Scientist: The target is glutaredoxin from Gammaproteobacteria: MTDKQTLVEVLTASGCGRCQKTKTLAKAVIAELNDSRVSYREINVVEEIDYAVRLGVMSTPAIALDGELVFAAPPSKAKLRQAILDRLGESSAPQDKESSTTQGKEN

The starting minibinder is: SAEVERLFRTLSPRGRERFIEAAGQFARNVIRENGMSPREARRFMDRAEDFARRMRRLAAQIEREERAN

Predicted starting complex, target first:
Amino acid sequence: MTDKQTLVEVLTASGCGRCQKTKTLAKAVIAELNDSRVSYREINVVEEIDYAVRLGVMSTPAIALDGELVFAAPPSKAKLRQAILDRLGESSAPQDKESSTTQGKEN
Amino acid sequence: SAEVERLFRTLSPRGRERFIEAAGQFARNVIRENGMSPREARRFMDRAEDFARRMRRLAAQIEREERAN
């Protein structure tokens, strides 16, 4: 099965203290996935204003996946991880667990 | 850029003006929310103004082309 590549972009600005937490969170998620199909880029909105405006970004930090704004505000690790997996077309549920019912069902 | 030009061709002249104004608003929001240094904030506003000037030229060119045909 061919799996889709996914680009994770964190939109940042110089002097953005809250952006550091978001970059750290994104890098941690990507490291935990350890999947060569996932790549990472940081976007400085001062340097790439045309792109940021096209995405519809209204503040930083923000996260885009595959050129689409997905998180206008910092997400949880779980939400970011799931969004990346959804883009890869992979439903890698932790199997072989006999919890009987679904866990983490959430909107 | 090519994507912005495609967008502008779908917009009315008023819509193009609103899009251009939104870029300035975006820059001001980021400056306000992130504690950007005065020097970096000035650079960002200058780039937003340059973007606005470029987009106004593009809009005028599109409107001339539409009238010529």
């Amino acid at each position: 099965m061919t799996d889709k590549q996914t680009l994770v972009e964190v939109l940042t600005a110089s002097g953005c203290g809250r952006c550091q937490k978001t970059k750290t969170l994104a890098k941690a998620v990507i490291a935990e996935l350890n999947d060569s199909r996932v790549s990472y880029r940081e976007i400085n909105v001062v340097e790439e204003i045309d792109y940021a405006v096209r995405l519809g970004v209204m503040s930083t930090p923000a996260i885009a996946l595959d050129g689409e704004l997905v998180f206008a505000a910092p997400p949880s690790k779980a939400k970011l991880r799931q969004a990346i997996l959804d883009r890869l077309g992979e439903s890698s549920a932790p199997q072989d667990k006999e919890s009987s019912t679904t866990q983490g069902k959430e909107n | 850029s090519a994507e912005v030009e495609r967008l502008f061709r779908t917009l009315s002249p008023r819509g193009r003006e609103r899009f251009i104004e939104a870029a300035g608003q975006f820059a001001r929001n980021v400056i306000r929310e992130n504690g950007m240094s005065p020097r970096e904030a000035r650079r960002f506003m200058d780039r937003a103004e340059d973007f606005a000037r470029r987009m106004r030229r593009l809009a005028a060119q599109i409107e001339r082309e539409e009238r010529a045909n």

Colleague: Every structure and outcome here is computed rather than measured, with each effect judged by comparing predicted interfaces.

Scientist: Does the binder's A22->S variant enhance binding to the target?

Colleague: Yes, it enhances predicted binding. Alanine here in helix 2 has no consistent target contact, while serine just grazes the target's V53. Serine adds a small polar group, but so faint a contact hardly explains the gain. This becomes the working design.

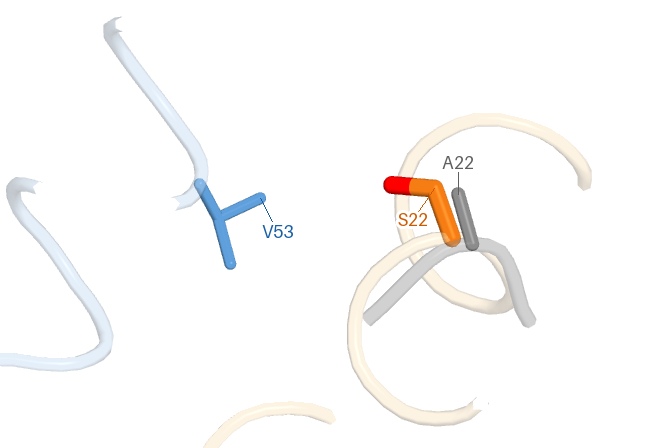
A22->S beside the target's V53, with the old side chain gray, the new one orange and target residues blue. Throughout, dashed lines are the polar contacts of just the one model drawn; the discussion ignores those that don't recur across predictions.

Scientist: Does A23->V strengthen how the binder holds onto the target?

Colleague: No, modelled binding gets far weaker. The binder's A23, in helix 2, rests against the target's V53, and with valine no reliable complex emerges. The spot may fit a methyl group but not a branched side chain. Alanine stays.

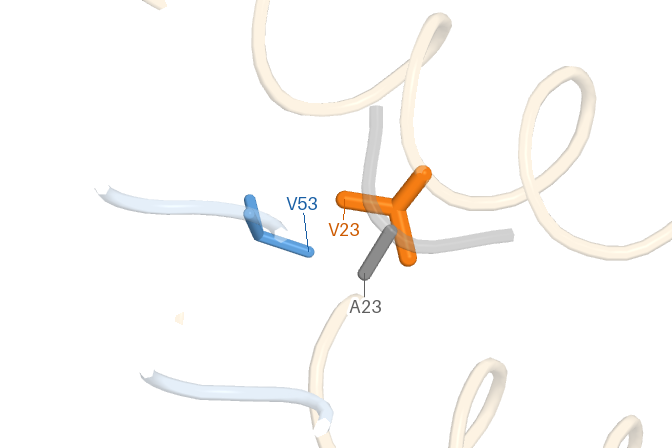
A23->V beside the target's V53.

Scientist: If N34->I and R47->V were made together, would binding suffer?

Colleague: Yes, it is predicted to suffer badly. The binder's loop residue N34 lies against the target's C16 and hydrogen-bonds to its T60. R47, in binder helix 3, touches the target's V46 and hydrogen-bonds to its backbone. Neither new side chain can form such bonds, and the binder's placement becomes uncertain. The blame can't be divided, and both swaps are dropped.

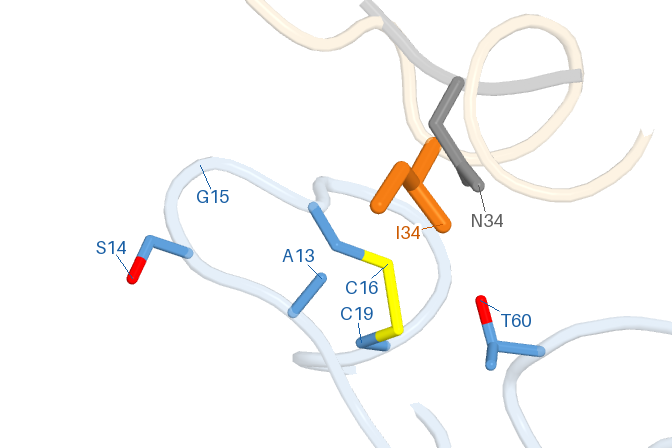
N34->I near the target's G15, C16 and T60.

Scientist: Would N29->W make the binder better?

Colleague: Probably not; it looks far worse. N29, in binder helix 2, hydrogen-bonds to the backbone of the target's M58. Tryptophan leaves no dependable bound arrangement, perhaps because its large ring cannot sit where the small amide does. N29 remains.

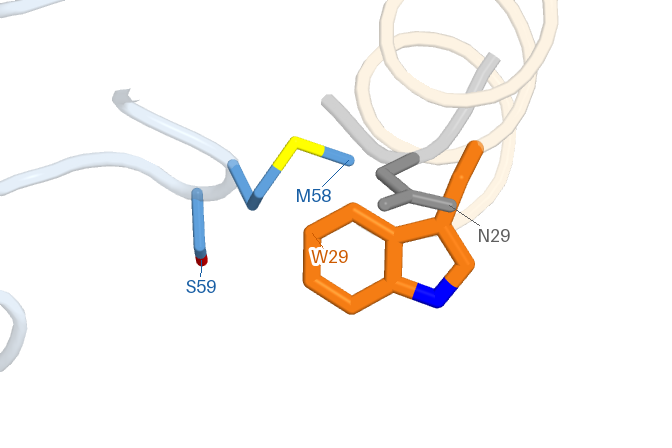
N29->W laid onto the earlier design's pose, near the target's M58 and S59.

Scientist: Does the N34->F variant enhance binding?

Colleague: No, it sharply reduces predicted binding, and the binder can't be placed with confidence. Phenylalanine offers no polar group to replace this loop residue's hydrogen bond to the target's T60, and it may crowd the target's C16. The swap is set aside.

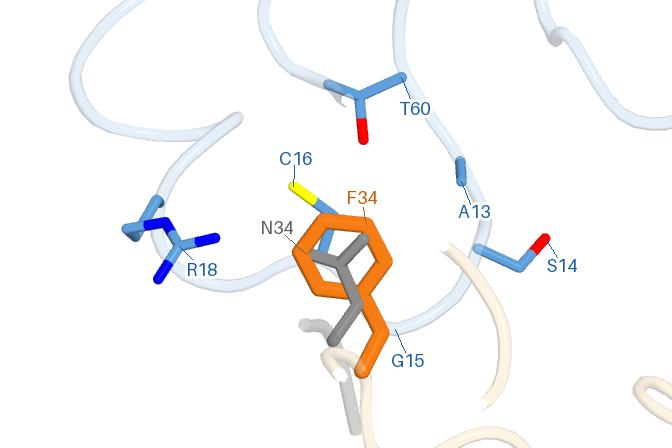
N34->F near the target's G15, C16 and T60.

Scientist: Does V30->I strengthen the binder's hold?

Colleague: No, the computed hold gets much weaker. V30, in binder helix 2, only brushes the target's A13, S59 and T60. Isoleucine is just one carbon larger, yet gives no trustworthy complex. Space beside these target loops may be tight, though such light contacts don't establish that. Valine is retained.

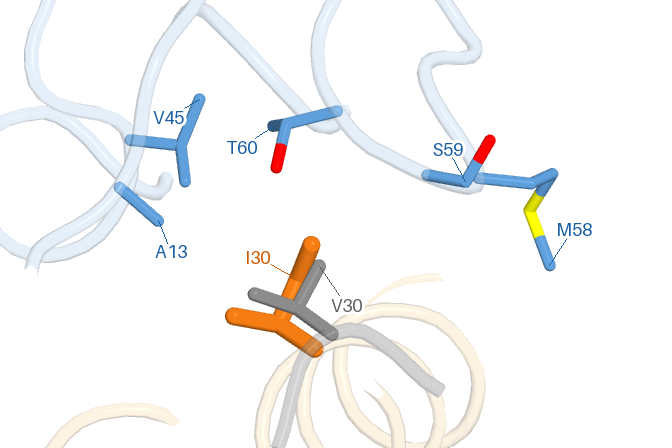
V30->I among the target's A13, V45, M58, S59 and T60.

Scientist: If R54->L were made in the binder, would binding suffer?

Colleague: Yes, binding is expected to suffer. This helix 3 arginine forms a salt bridge with the target's D50, whereas leucine finds no lasting contact. An acidic partner probably favors the positive charge, so the working design keeps arginine.

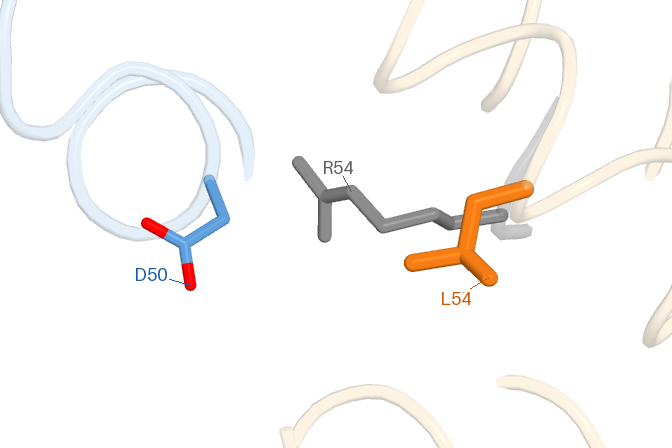
The binder's R54->L beside the target's D50.

Scientist: Would M55->Y make the binder better?

Colleague: Probably, yes, according to the prediction. Methionine here in helix 3 doesn't steadily engage the target, but tyrosine hydrogen-bonds to the target's D50. Its long, rigid side chain seems to bring a hydroxyl within reach of the carboxylate. Y55 joins S22 in the working design.

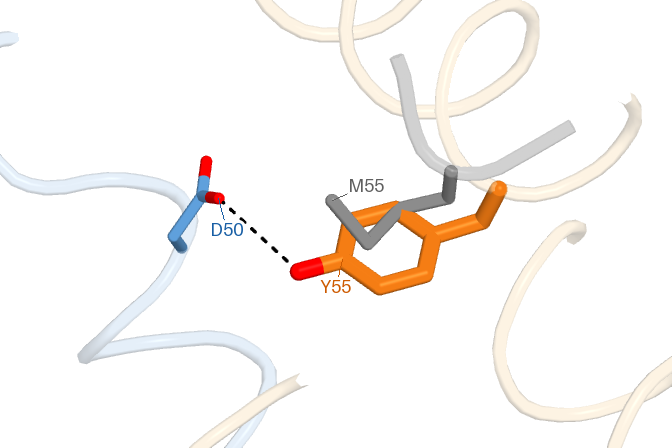
M55->Y beside the target's D50.

Scientist: Does the N34->Y variant enhance binding?

Colleague: No, it greatly reduces modelled binding. Asparagine touches the target's G15 and C16 and hydrogen-bonds to its T60. Tyrosine lies against C16 and T60 and bonds to the T60 backbone, while the binder's N29 gains packing against the target's M58. However, the G15 contact goes, as does the backbone hydrogen bond between binder G35 and target G15. Like phenylalanine, tyrosine may be too bulky for this loop. Asparagine stays.

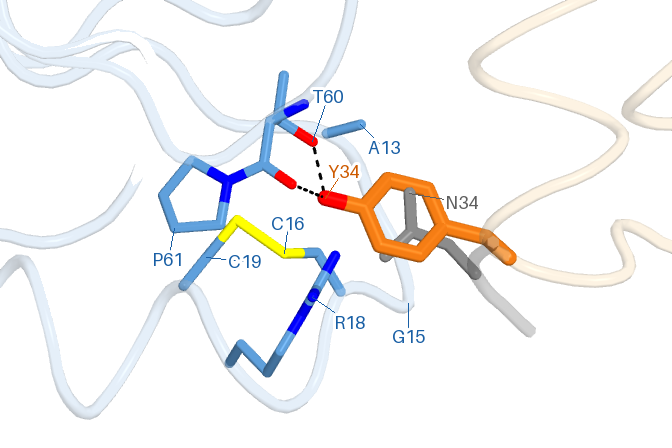
N34->Y near the target's G15, C16, T60 and P61.

Scientist: Does S22->L strengthen the hold on the target?

Colleague: No, predicted binding gets weaker. Either side chain only skims the target's V53 and M58, so the cost may be indirect. Binder E40 gains contact with target S14, but binder L7 leaves target R54, binder N34 leaves target G15, and binder R43 loses its salt bridge to target E47. Serine is kept.

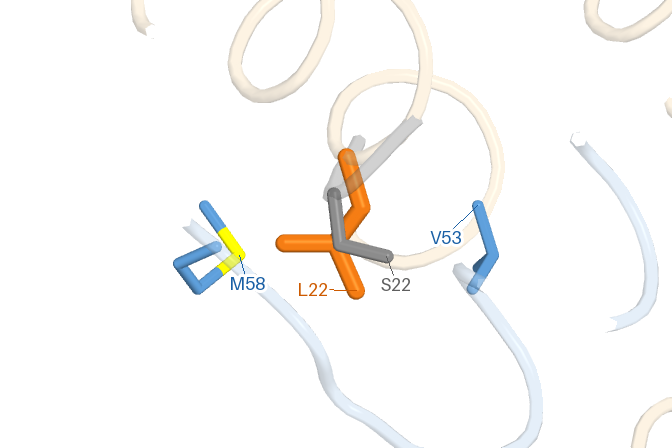
S22->L near the target's V53 and M58.

Scientist: If F44->Y were made, would binding suffer?

Colleague: Yes, computed binding suffers severely. F44, in binder helix 3, sits against the target's V45, V46 and I49. Tyrosine yields no convincing bound structure, plausibly because burying a hydroxyl against that nonpolar patch is costly. The swap isn't kept.

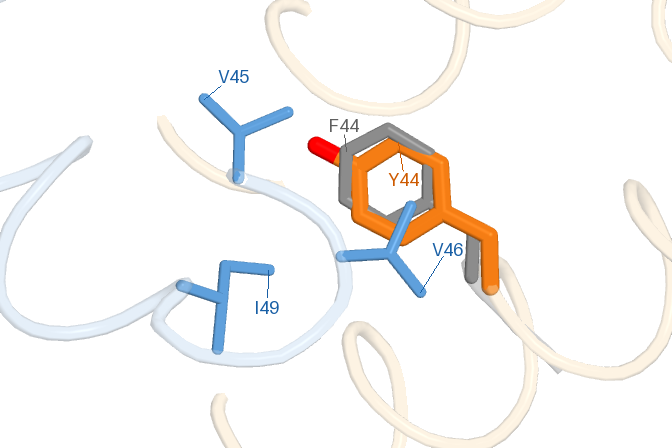
F44->Y beside the target's V45, V46 and I49.

Scientist: Would R47->Y make the binder better?

Colleague: Probably not; the prediction looks worse. Tyrosine preserves the packing against the target's V46 but loses the hydrogen bond to its backbone, and binder L7 also loses touch with target R54. Arginine's flexible chain and polar tip likely let it pack and bond at once, so it remains.

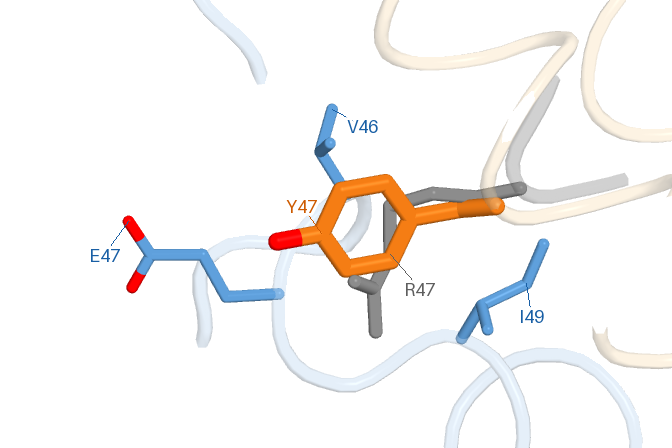
R47->Y near the target's V46, E47 and I49.

Scientist: Does the G24->L variant enhance binding?

Colleague: No, it reduces predicted binding by a wide margin. Neither residue at this helix 2 position makes regular target contact. Binder A23 gains packing against target V53, but the hydrogen bonds from binder G35 to target G15 and binder Y55 to target D50 disappear. Leucine may disturb how the binder's own helices fit together. Glycine stays.

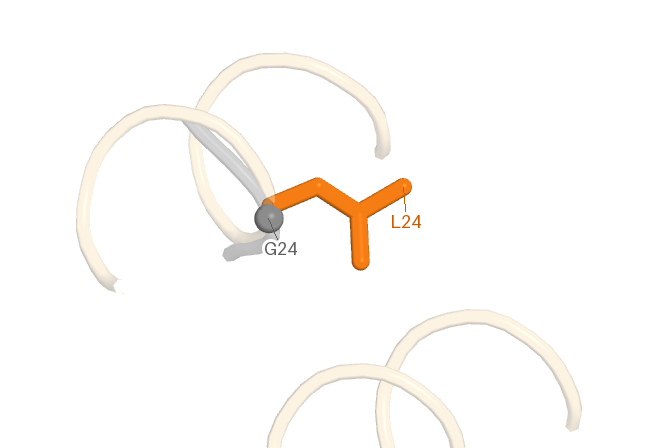
G24->L, with no target residue close enough to be drawn.

Scientist: Does F44->L strengthen the binder's grip?

Colleague: No, the modelled grip gets weaker. Phenylalanine covers the target's V45, V46 and I49, while leucine reaches only V46. Binder F26 picks up target I49, and binder E3 loses its salt bridge with target R54. Together with the tyrosine result, this suggests the patch wants a side chain both broad and nonpolar. F44 is retained.

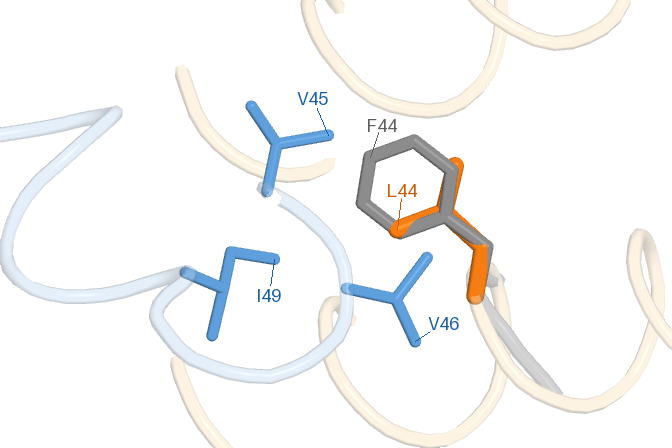
F44->L beside the target's V45, V46 and I49.

Scientist: If L7->H were made, would binding suffer?

Colleague: No, binding is actually predicted to improve. Both residues, in binder helix 1, lie against the target's R54, and binder E3's salt bridge to that arginine is lost. A flat histidine ring can stack against arginine, but the contacts don't clearly account for the gain. H7 enters the working design.

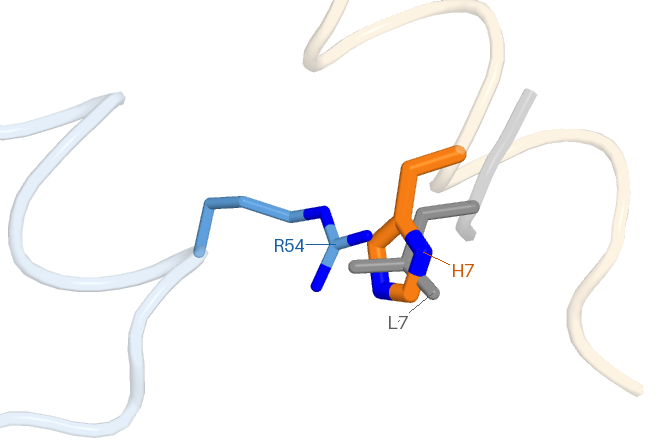
L7->H beside the target's R54.

Scientist: Would F8->M together with F26->L make the binder better?

Colleague: Probably, yes; predicted binding improves. Position 8, in binder helix 1, has no stable target contact either way. In helix 2, F26 touches the target's V45, A52, V57 and M58, while leucine keeps only V57 and M58. Binder V4 also loses contact with target R54. These losses don't explain the improvement, and neither swap can be credited alone. Both carry forward.

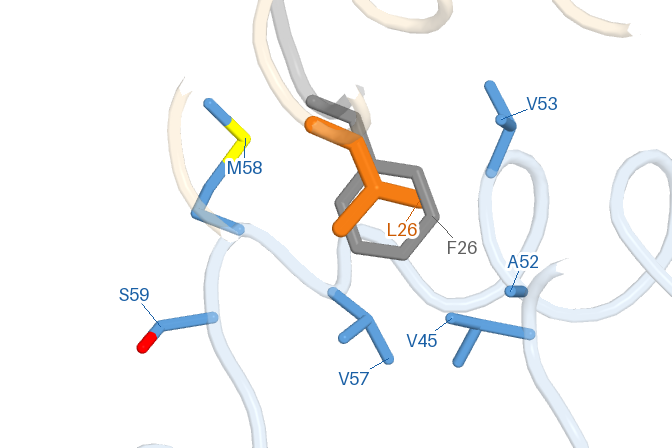
F26->L among the target's V45, A52, V57 and M58.

Scientist: Does the M36->G variant enhance binding?

Colleague: No, computed binding is essentially unaltered. This loop methionine only grazes the target's A13, S14, G15 and V46, and glycine gives up those contacts. Binder G35 loses its bond to target G15, while binder E3 regains its salt bridge with target R54, so the changes may offset each other. The working design keeps M36.

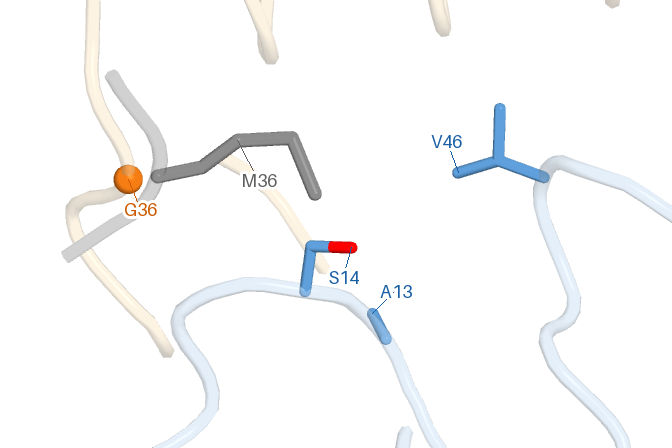
M36->G near the target's A13, S14 and V46.

Scientist: Does G35->A strengthen how the binder holds on?

Colleague: No, predicted binding stays roughly where it was. This loop residue bonds to the target's G15 backbone to backbone, which alanine also does. The added methyl seems tolerated without helping, and glycine remains.

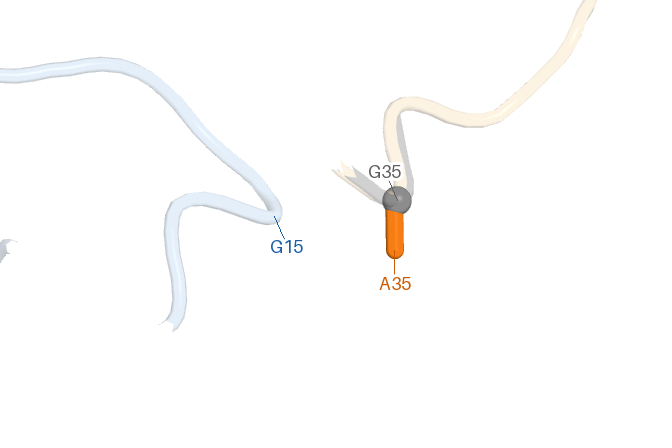
G35->A beside the target's G15.

Scientist: Which design ranks best overall?

Colleague: The one carrying A22->S, M55->Y, L7->H, F8->M and F26->L. It is predicted to bind far better than the start, with a confidently modelled interface. Its sequence is: SAEVERHMRTLSPRGRERFIESAGQLARNVIRENGMSPREARRFMDRAEDFARRYRRLAAQIEREERAN

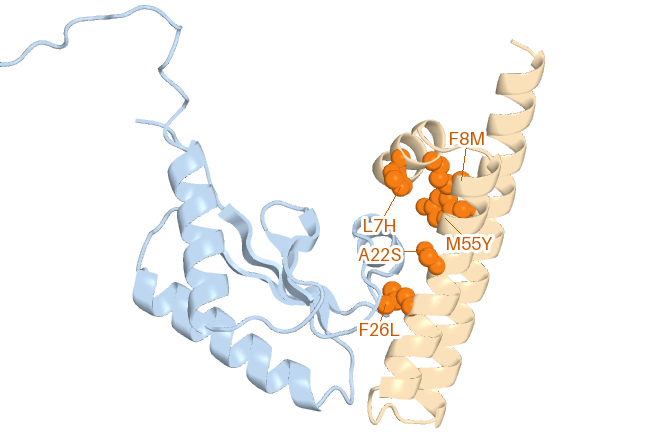
The whole final complex, with the target pale blue, the binder pale orange and side chains that differ from the start as orange spheres.

Scientist: What does this target want from a binder?

Colleague: The predictions favor a nonpolar center. The binder's F44 covers the target's V45, V46 and I49, binder L26 meets target V57 and M58, and binder F19 and F51 rest against target V53. Around that, they favor matched polar partners: binder R54 and Y55 for target D50, binder R43 for target E47, and binder H7 against target R54. The target's loops are met by hydrogen bonds, from binder R47 to the V46 and E47 backbone, binder N29 to the M58 backbone, binder N34 to T60, and the backbone of binder residue 35 to G15.

On the binder, the predictions disfavor extra bulk at 23, 24 and 30, leucine at 22, and aromatic rings in place of the asparagines at 29 and 34. They also argue against giving up the arginines at 47 and 54, and against either shrinking F44 or adding a hydroxyl to it.